Client: The target is a DUF3618 domain-containing protein, possibly one domain of a longer chain, and the binder is a nanobody. The two sequences come first, each numbered sequentially along its chain rather than by an antibody scheme.
Target: MGDSKLNKKGLADLEKNIRQELKKAEAEANKAAGRETTPEAKARVFARVLRSHGVEDVNEAELRRKFSG
Starting nanobody: QVQLVESGGGLVQAGGSLRLSCAASRRVLDNNTAAWFRQAPGKEREFVAKISGIDGSTTYGDSVKGRFTISRDKGKNTVYLQMDSLKPEDTAVYYCAALIPYYIGLTGVVRLYWGQGTQVTVSS
Where does the nanobody sit?

Consultant: Mostly on target helices, on a surface mixing nonpolar residues (Leu11, Leu14, Ile18, Leu22, Phe46, Leu50, Leu63) with acids (Glu15, Glu21, Glu26, Glu62), plus the loop at Gly54 to Val58. The binder's CDR3 covers most of it, while its CDR1 reaches the loop, where Arg26 forms a salt bridge with Glu56 and Asp57. Structures and binding effects here are all calculated; none is a laboratory measurement.

Client: Take p.Val28Thr+p.Tyr103Gly. In CDR1, Val28 packs against target Glu56. In CDR3, Tyr103 lies on Glu26, Phe46 and Leu50, hydrogen-bonds to Glu26, and pairs backbone to backbone with Glu56.

Consultant: This pair is predicted to impair binding severely, so the starting design remains the current lead. The model no longer places the binder with confidence. Glycine has no side chain to replace the tyrosine's contacts, a likely factor, though the round cannot separate the two replacements.

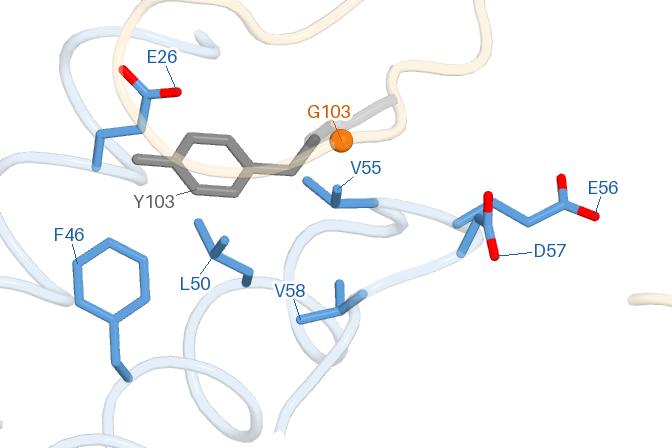
Close-up of p.Tyr103Gly with target residues Glu26, Phe46, Leu50 and Glu56; the old side chain is gray, the new one orange and the target blue. Dashes in these pictures mark polar contacts in a single prediction; a bond that most other predictions lack is treated as absent in the text.

Client: What about p.Pro101Leu+p.Tyr103Arg? Pro101 touches target Leu22 and Val55 and shares a backbone hydrogen bond with Glu56; Tyr103 is as before.

Consultant: Binding is again predicted to suffer badly, and the lead stands. No trustworthy placement emerges. Arginine would put a charge where an aromatic ring meets Phe46 and Leu50, a plausible problem, but leucine's share is unknown.

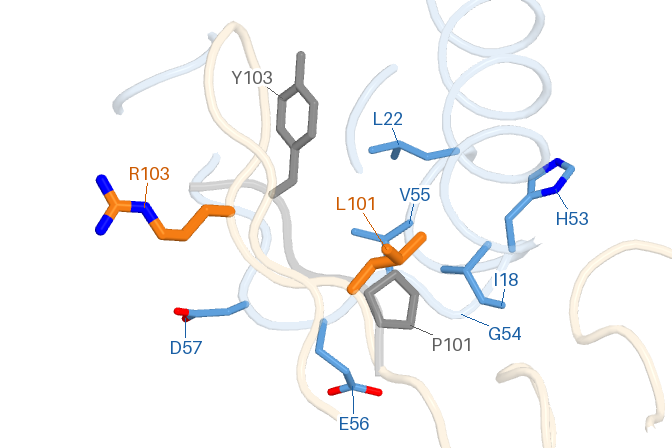
Close-up of p.Tyr103Arg and p.Pro101Leu with target residues Leu22, Val55 and Glu56.

Client: Now a single replacement, p.Val110Tyr. Val110, in CDR3, packs on target Ile18 and Arg19.

Consultant: Alone, it is predicted to impair binding, plainly but not drastically, and is not kept. Tyr110 actually gains packing on Glu15 and a hydrogen bond to Arg19, while binder Ile100 loses Glu56. The contacts don't clearly explain the decline.

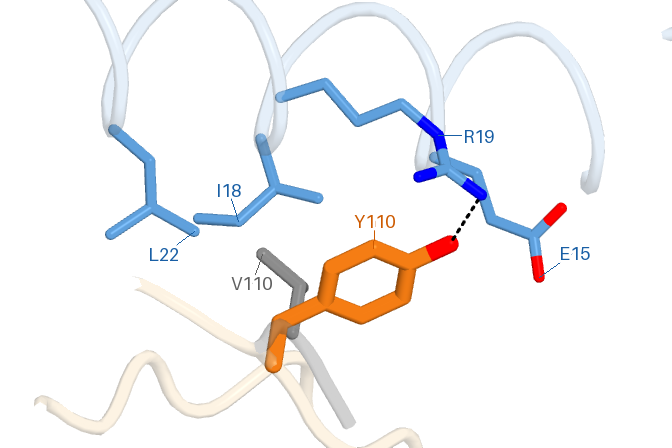
Close-up of p.Val110Tyr with target residues Glu15, Ile18 and Arg19.

Client: And p.Tyr103Phe+p.Leu106Gln? Leu106 packs on Glu62, Leu63 and Lys66 of the target.

Consultant: The pair is predicted to impair binding strongly; the current lead is unchanged. Phe103 still packs on Glu26, Phe46 and Leu50 but makes neither of the tyrosine's hydrogen bonds, and Gln106 keeps only Lys66. Lost hydrogen bonding and lost nonpolar contact may both contribute.

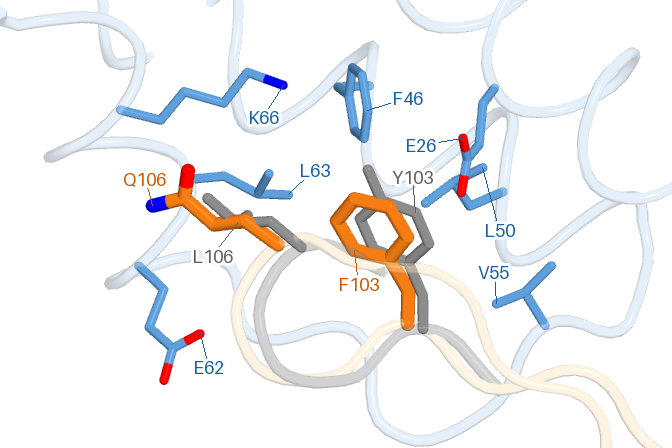
Close-up of p.Tyr103Phe and p.Leu106Gln with target residues Glu26, Phe46, Leu50, Leu63 and Lys66.

Client: Consider p.Gly105Arg+p.Val110His. The backbone of Gly105 hydrogen-bonds to target Glu62, and Val110 sits on Ile18 and Arg19.

Consultant: A large predicted loss of binding, so neither replacement is carried forward. His110 keeps its neighbors, but Arg105 makes only slight contact with Glu62. Farther away, CDR1 loses Arg26's salt bridge with Asp57 and contacts to Gly54 and Glu56, which probably matters.

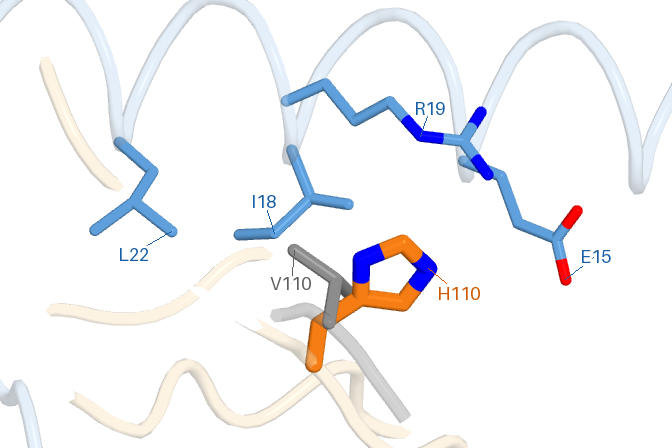
Close-up of p.Val110His with target residues Glu15, Ile18, Arg19 and Leu22.

Client: How does p.Leu99Arg+p.Val110Glu fare? Leu99, in CDR3, packs on Leu14, Glu15 and Ile18 of the target.

Consultant: It is predicted to impair binding severely, and the lead holds its place. The binder's position becomes uncertain. Two charged side chains replace nonpolar ones beside Leu14 and Ile18, a poor match in polarity, though either could be the main culprit.

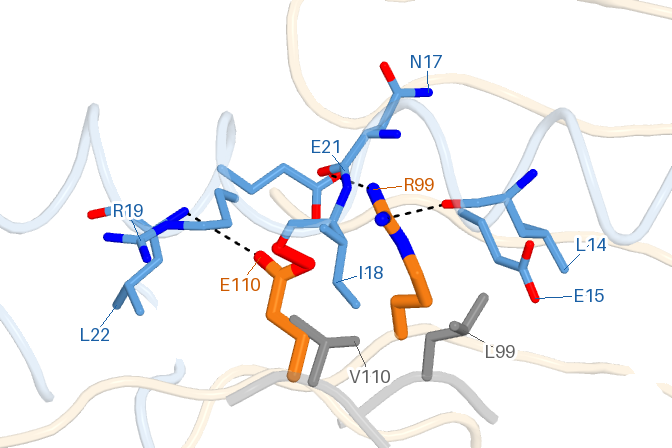
Close-up of p.Leu99Arg and p.Val110Glu with target residues Leu14, Glu15, Ile18 and Arg19.

Client: Then bulk instead of charge: p.Leu106Trp+p.Val110Phe, at the Leu63 and Ile18 contacts respectively.

Consultant: Binding is predicted to be much weaker, and the starting design still leads. With no reliable pose, there are no new contacts to read. Both side chains are considerably larger, so crowding is possible, but the round doesn't show at which position.

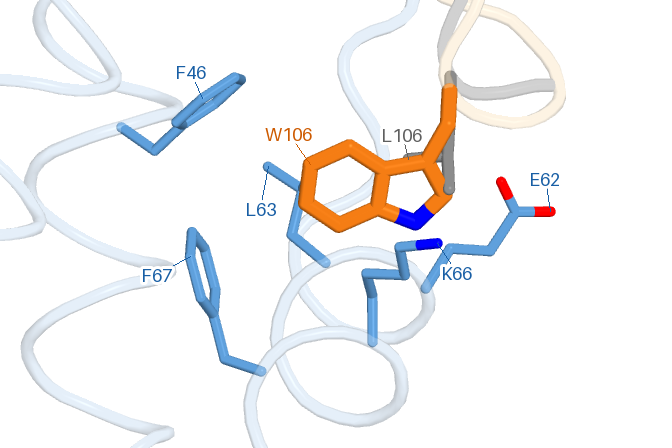
Close-up of p.Leu106Trp with target residues Glu62, Leu63 and Lys66.

Client: Next, p.Asn31Leu+p.Tyr103Ser. Asn31, in CDR1, only grazes target His53 and Gly54; Tyr103 has the contacts described earlier.

Consultant: The model expects a severe loss, so both are dropped. Confidence in the placement disappears here too. Serine is too small to cover Phe46 and Leu50 as tyrosine does, which is the likelier cause given how little Asn31 touches, but this remains unproven.

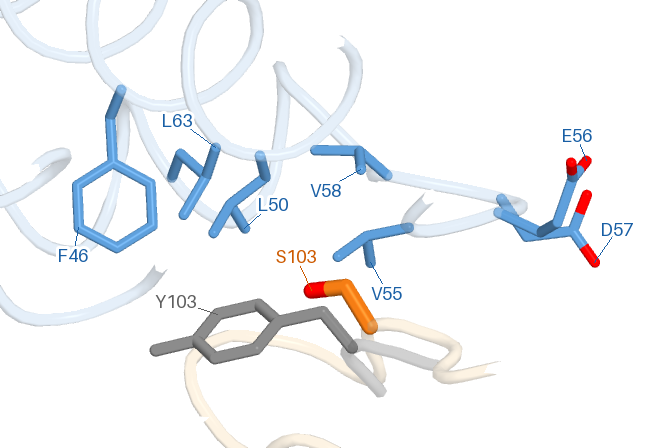
Close-up of p.Tyr103Ser with target residues Phe46, Leu50, Glu56 and Val58.

Client: What does p.Tyr103Arg do by itself, with Pro101 left in place?

Consultant: On its own it is predicted to impair binding just as drastically, and the lead stays put. The pose is again unreliable. This isolates the position: arginine at 103 is enough to cause a large loss, even with acidic Glu26 nearby. Losing the aromatic ring is a reasonable explanation.

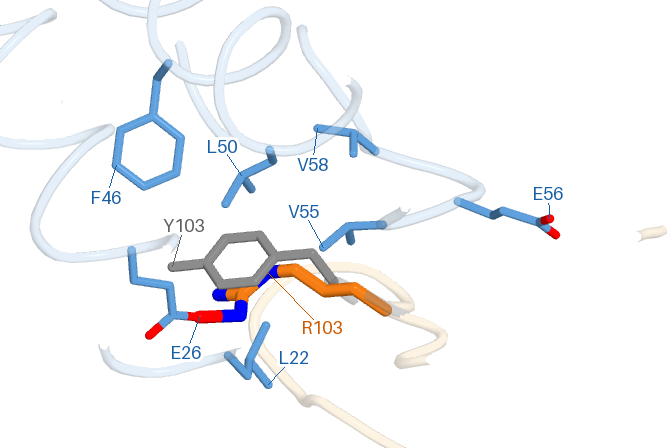
Close-up of p.Tyr103Arg with target residues Glu26, Phe46, Leu50 and Glu56.

Client: And p.Lys50Tyr+p.Val110Lys? Lys50, in CDR2, packs on target Leu14.

Consultant: That is predicted to impair binding severely; the lead is not replaced. No dependable pose remains. Lys110 would bring positive charge close to target Arg19, a possible source of repulsion, but the effect of Tyr50 can't be separated.

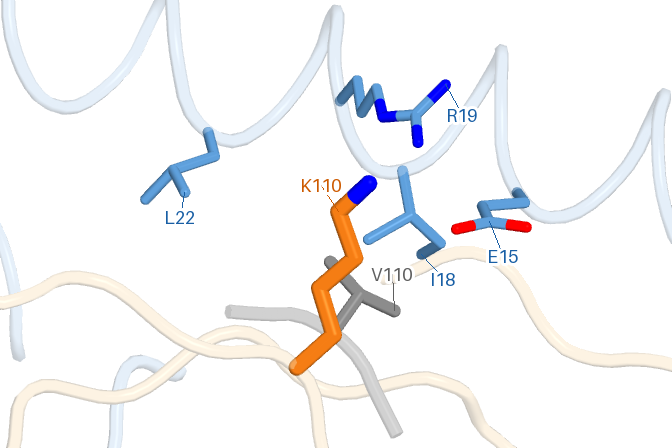
Close-up of p.Val110Lys with target residues Glu15, Ile18 and Arg19.

Client: Consider p.Pro101Lys+p.Val110Tyr, again starting from Pro101 on Leu22 and Val55, and Val110 on Ile18 and Arg19.

Consultant: Together they are predicted to improve binding, and this double replacement becomes the current lead. Lys101 forms a salt bridge with Glu21, hydrogen-bonds to the backbone of His53, and keeps the backbone pairing with Glu56. Tyr110 hydrogen-bonds to Glu15. Since p.Val110Tyr alone does worse, the gain depends on Lys101, probably through its charge match with Glu21.

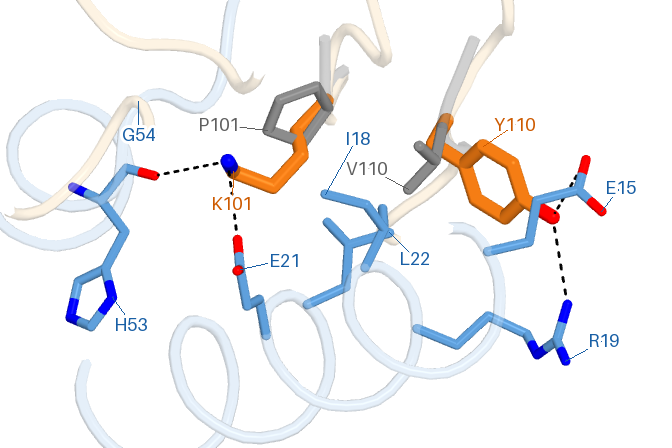
Close-up of p.Pro101Lys and p.Val110Tyr with target residues Glu15, Ile18, Glu21 and His53.

Client: From that lead, p.Lys101Gly+p.Tyr110Val removes both new side chains. What follows?

Consultant: A severe predicted loss, so Lys101 and Tyr110 stay. Gly101 retains only the backbone pairing with Glu56, and Val110 returns to Ile18 and Arg19. Because Val110 is also present in the starting design, the glycine looks like the weak point, likely because it has no side chain to reach Glu21.

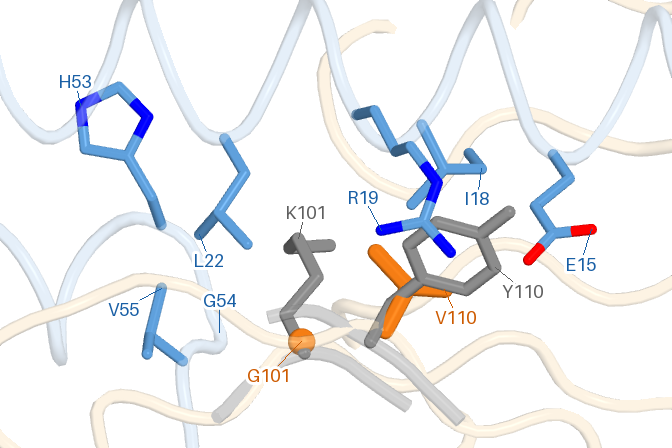
Close-up of p.Lys101Gly and p.Tyr110Val with target residues Glu15, Ile18, Arg19 and His53.

Client: How about p.Ile54Ser+p.Gly105Lys? Ile54, in CDR2, packs on target Glu21; Gly105 now just brushes Glu62.

Consultant: This pair is predicted to improve binding, and it joins the lead. Yet Ser54 has only a faint contact with Glu21, and Lys105 with Glu62. A positive charge near Glu62 may help, but the contacts don't really account for the gain or assign it to either replacement.

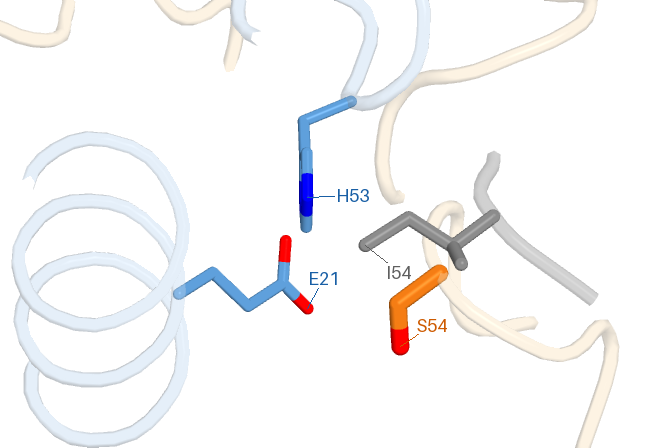
Close-up of p.Ile54Ser with target residues Glu21 and His53.

Client: And p.Lys101Tyr+p.Leu112Phe? Lys101 holds Glu21 and the His53 backbone; Leu112, late in CDR3, packs on target Leu11.

Consultant: The prediction is a severe loss, and the lead is kept. Its pose can't be trusted. Tyrosine lacks the positive charge that pairs with Glu21, a likely weakness, though Phe112 may contribute.

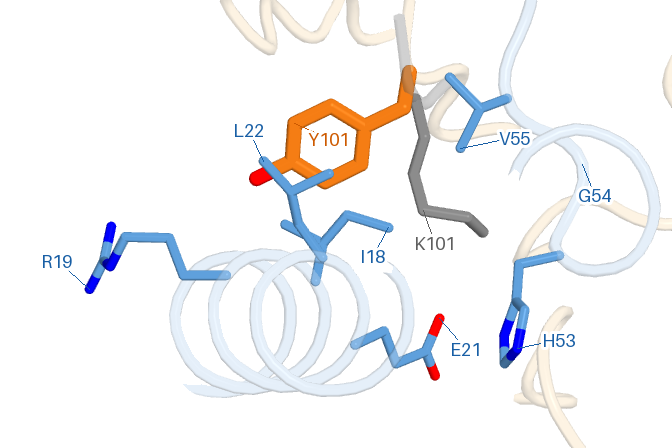
Close-up of p.Lys101Tyr with target residues Glu21, Leu22, His53 and Val55.

Client: What if position 112 shrinks instead, with p.Leu112Val alone?

Consultant: It is predicted to improve binding and becomes the current lead. Val112 leaves Leu11 and makes only slight contact with Glu15, while binder Phe37 picks up Leu11 and Phe47 reaches Gly10. The smaller side chain may let these framework residues settle closer.

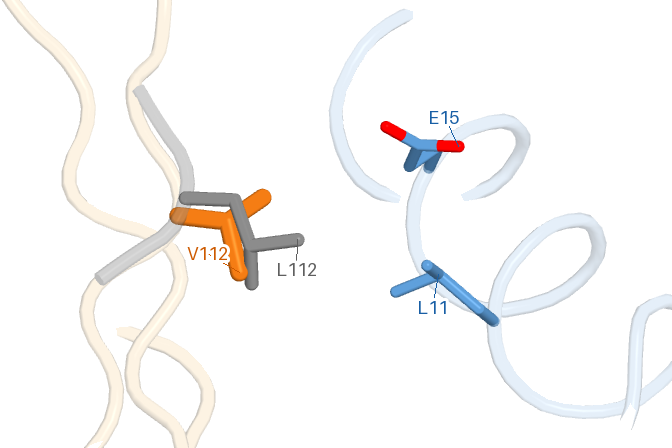
Close-up of p.Leu112Val with target residues Leu11 and Glu15.

Client: Try p.Ser54Thr+p.Tyr110Phe. Ser54 barely meets Glu21; Tyr110 now hydrogen-bonds to both Glu15 and Arg19 and packs on Ile18 and Leu22.

Consultant: Predicted binding is about the same, so the lead is retained. Thr54 packs on Glu21, and Phe110 keeps all the tyrosine's packing without its hydrogen bonds. The ring's packing may matter more than those bonds, unless Thr54 masks a small loss.

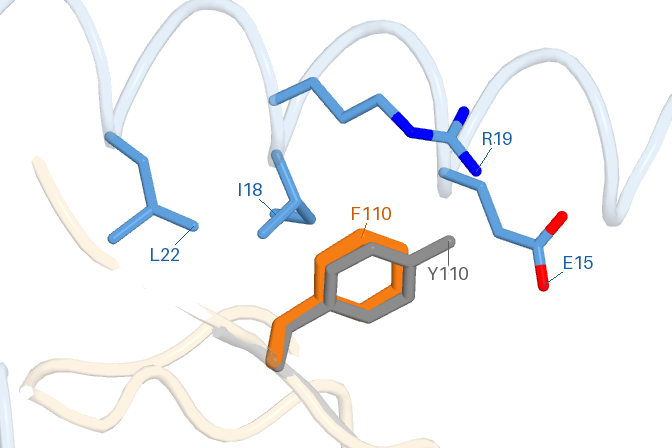
Close-up of p.Tyr110Phe with target residues Glu15, Ile18, Arg19 and Leu22.

Client: And p.Ser54Arg on its own, at the same CDR2 position?

Consultant: No real change is predicted, and the lead continues with Ser54. Arg54 packs on His53 but comes near Lys24, which carries the same charge. Those effects may roughly cancel.

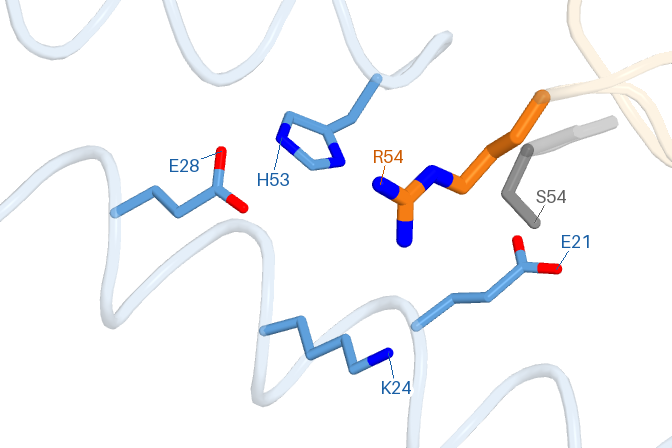
Close-up of p.Ser54Arg with target residues Glu21, Lys24 and His53.

Client: Does p.Lys101Arg+p.Tyr103Asn work? It keeps a positive charge facing Glu21 but changes the residue on Glu26, Phe46 and Leu50.

Consultant: It is predicted to impair binding severely, leaving the lead as it is. The placement is no longer credible. Asparagine lacks the aromatic ring, a probable handicap, but whether Arg101 could stand in for lysine remains open.

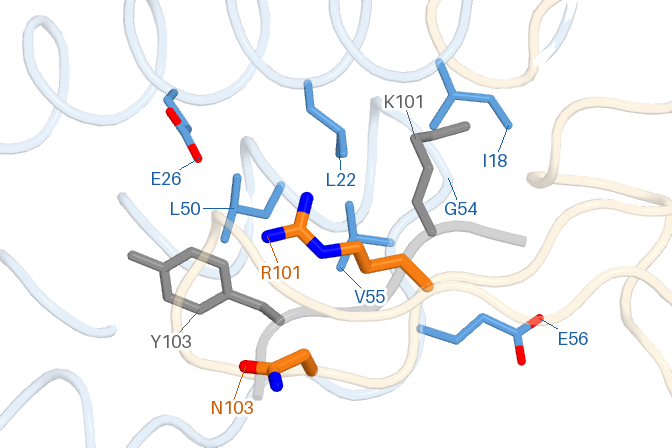
Close-up of p.Lys101Arg and p.Tyr103Asn with target residues Leu22, Glu26, Leu50 and Glu56.

Client: Then p.Tyr103Ile+p.Tyr110Phe, a nonpolar side chain at 103 and a ring without the hydroxyl at 110?

Consultant: Binding is predicted to drop sharply, and neither is adopted. Ile103 packs on Leu50, Val55 and Val58 but loses Glu26, Phe46 and both hydrogen bonds. Phe110 still packs on Glu15, Ile18 and Arg19. As Phe110 is tolerated in an earlier pair, Ile103 is the likelier cause.

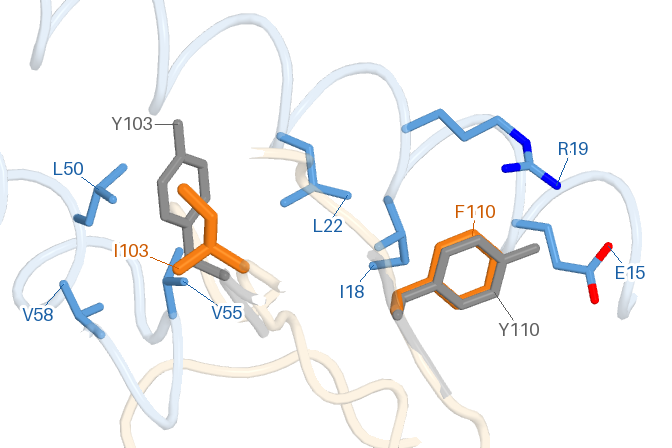
Close-up of p.Tyr103Ile and p.Tyr110Phe with target residues Ile18, Arg19, Leu50 and Val55.

Client: Which design finishes as the best?

Consultant: The lead set by p.Leu112Val, which is predicted to bind far better than the starting nanobody. It carries Ser54, Lys101, Lys105, Tyr110 and Val112.
Final nanobody: QVQLVESGGGLVQAGGSLRLSCAASRRVLDNNTAAWFRQAPGKEREFVAKISGSDGSTTYGDSVKGRFTISRDKGKNTVYLQMDSLKPEDTAVYYCAALIKYYIKLTGVYRVYWGQGTQVTVSS

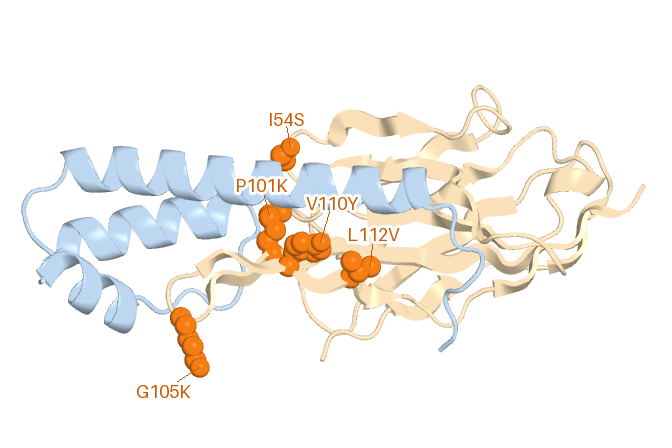
The whole final complex, target pale blue and nanobody pale orange, with side chains that differ from the start as orange spheres.

Client: So what does this target want from a binder?

Consultant: The predictions favor tyrosine at 103, set on Glu26, Phe46 and Leu50. Every substitute tried there comes with a severe loss, though only arginine is tested alone. At 101 they favor lysine, for Glu21 and the His53 backbone; glycine, tyrosine, leucine and arginine all fail, but in pairs. At 110 an aromatic ring over Ile18 suits the design once Lys101 is present; tyrosine without that lysine does worse.

Leucines at 99 and 106 appear to suit the nonpolar patches around Leu14, Ile18 and Leu63. Arginine at 99, and glutamine or tryptophan at 106, appear only in failing pairs, so caution is wiser than a firm rule. Valine is favored over leucine at 112. Position 54 is forgiving: serine, threonine and arginine come out about equal. Lys105 arrives with a gain that can't be credited to it alone. Arg26, facing Glu56 and Asp57, is never varied, but its charge fits and is worth keeping. Above all, avoid giving up the ring at 103 or the lysine at 101.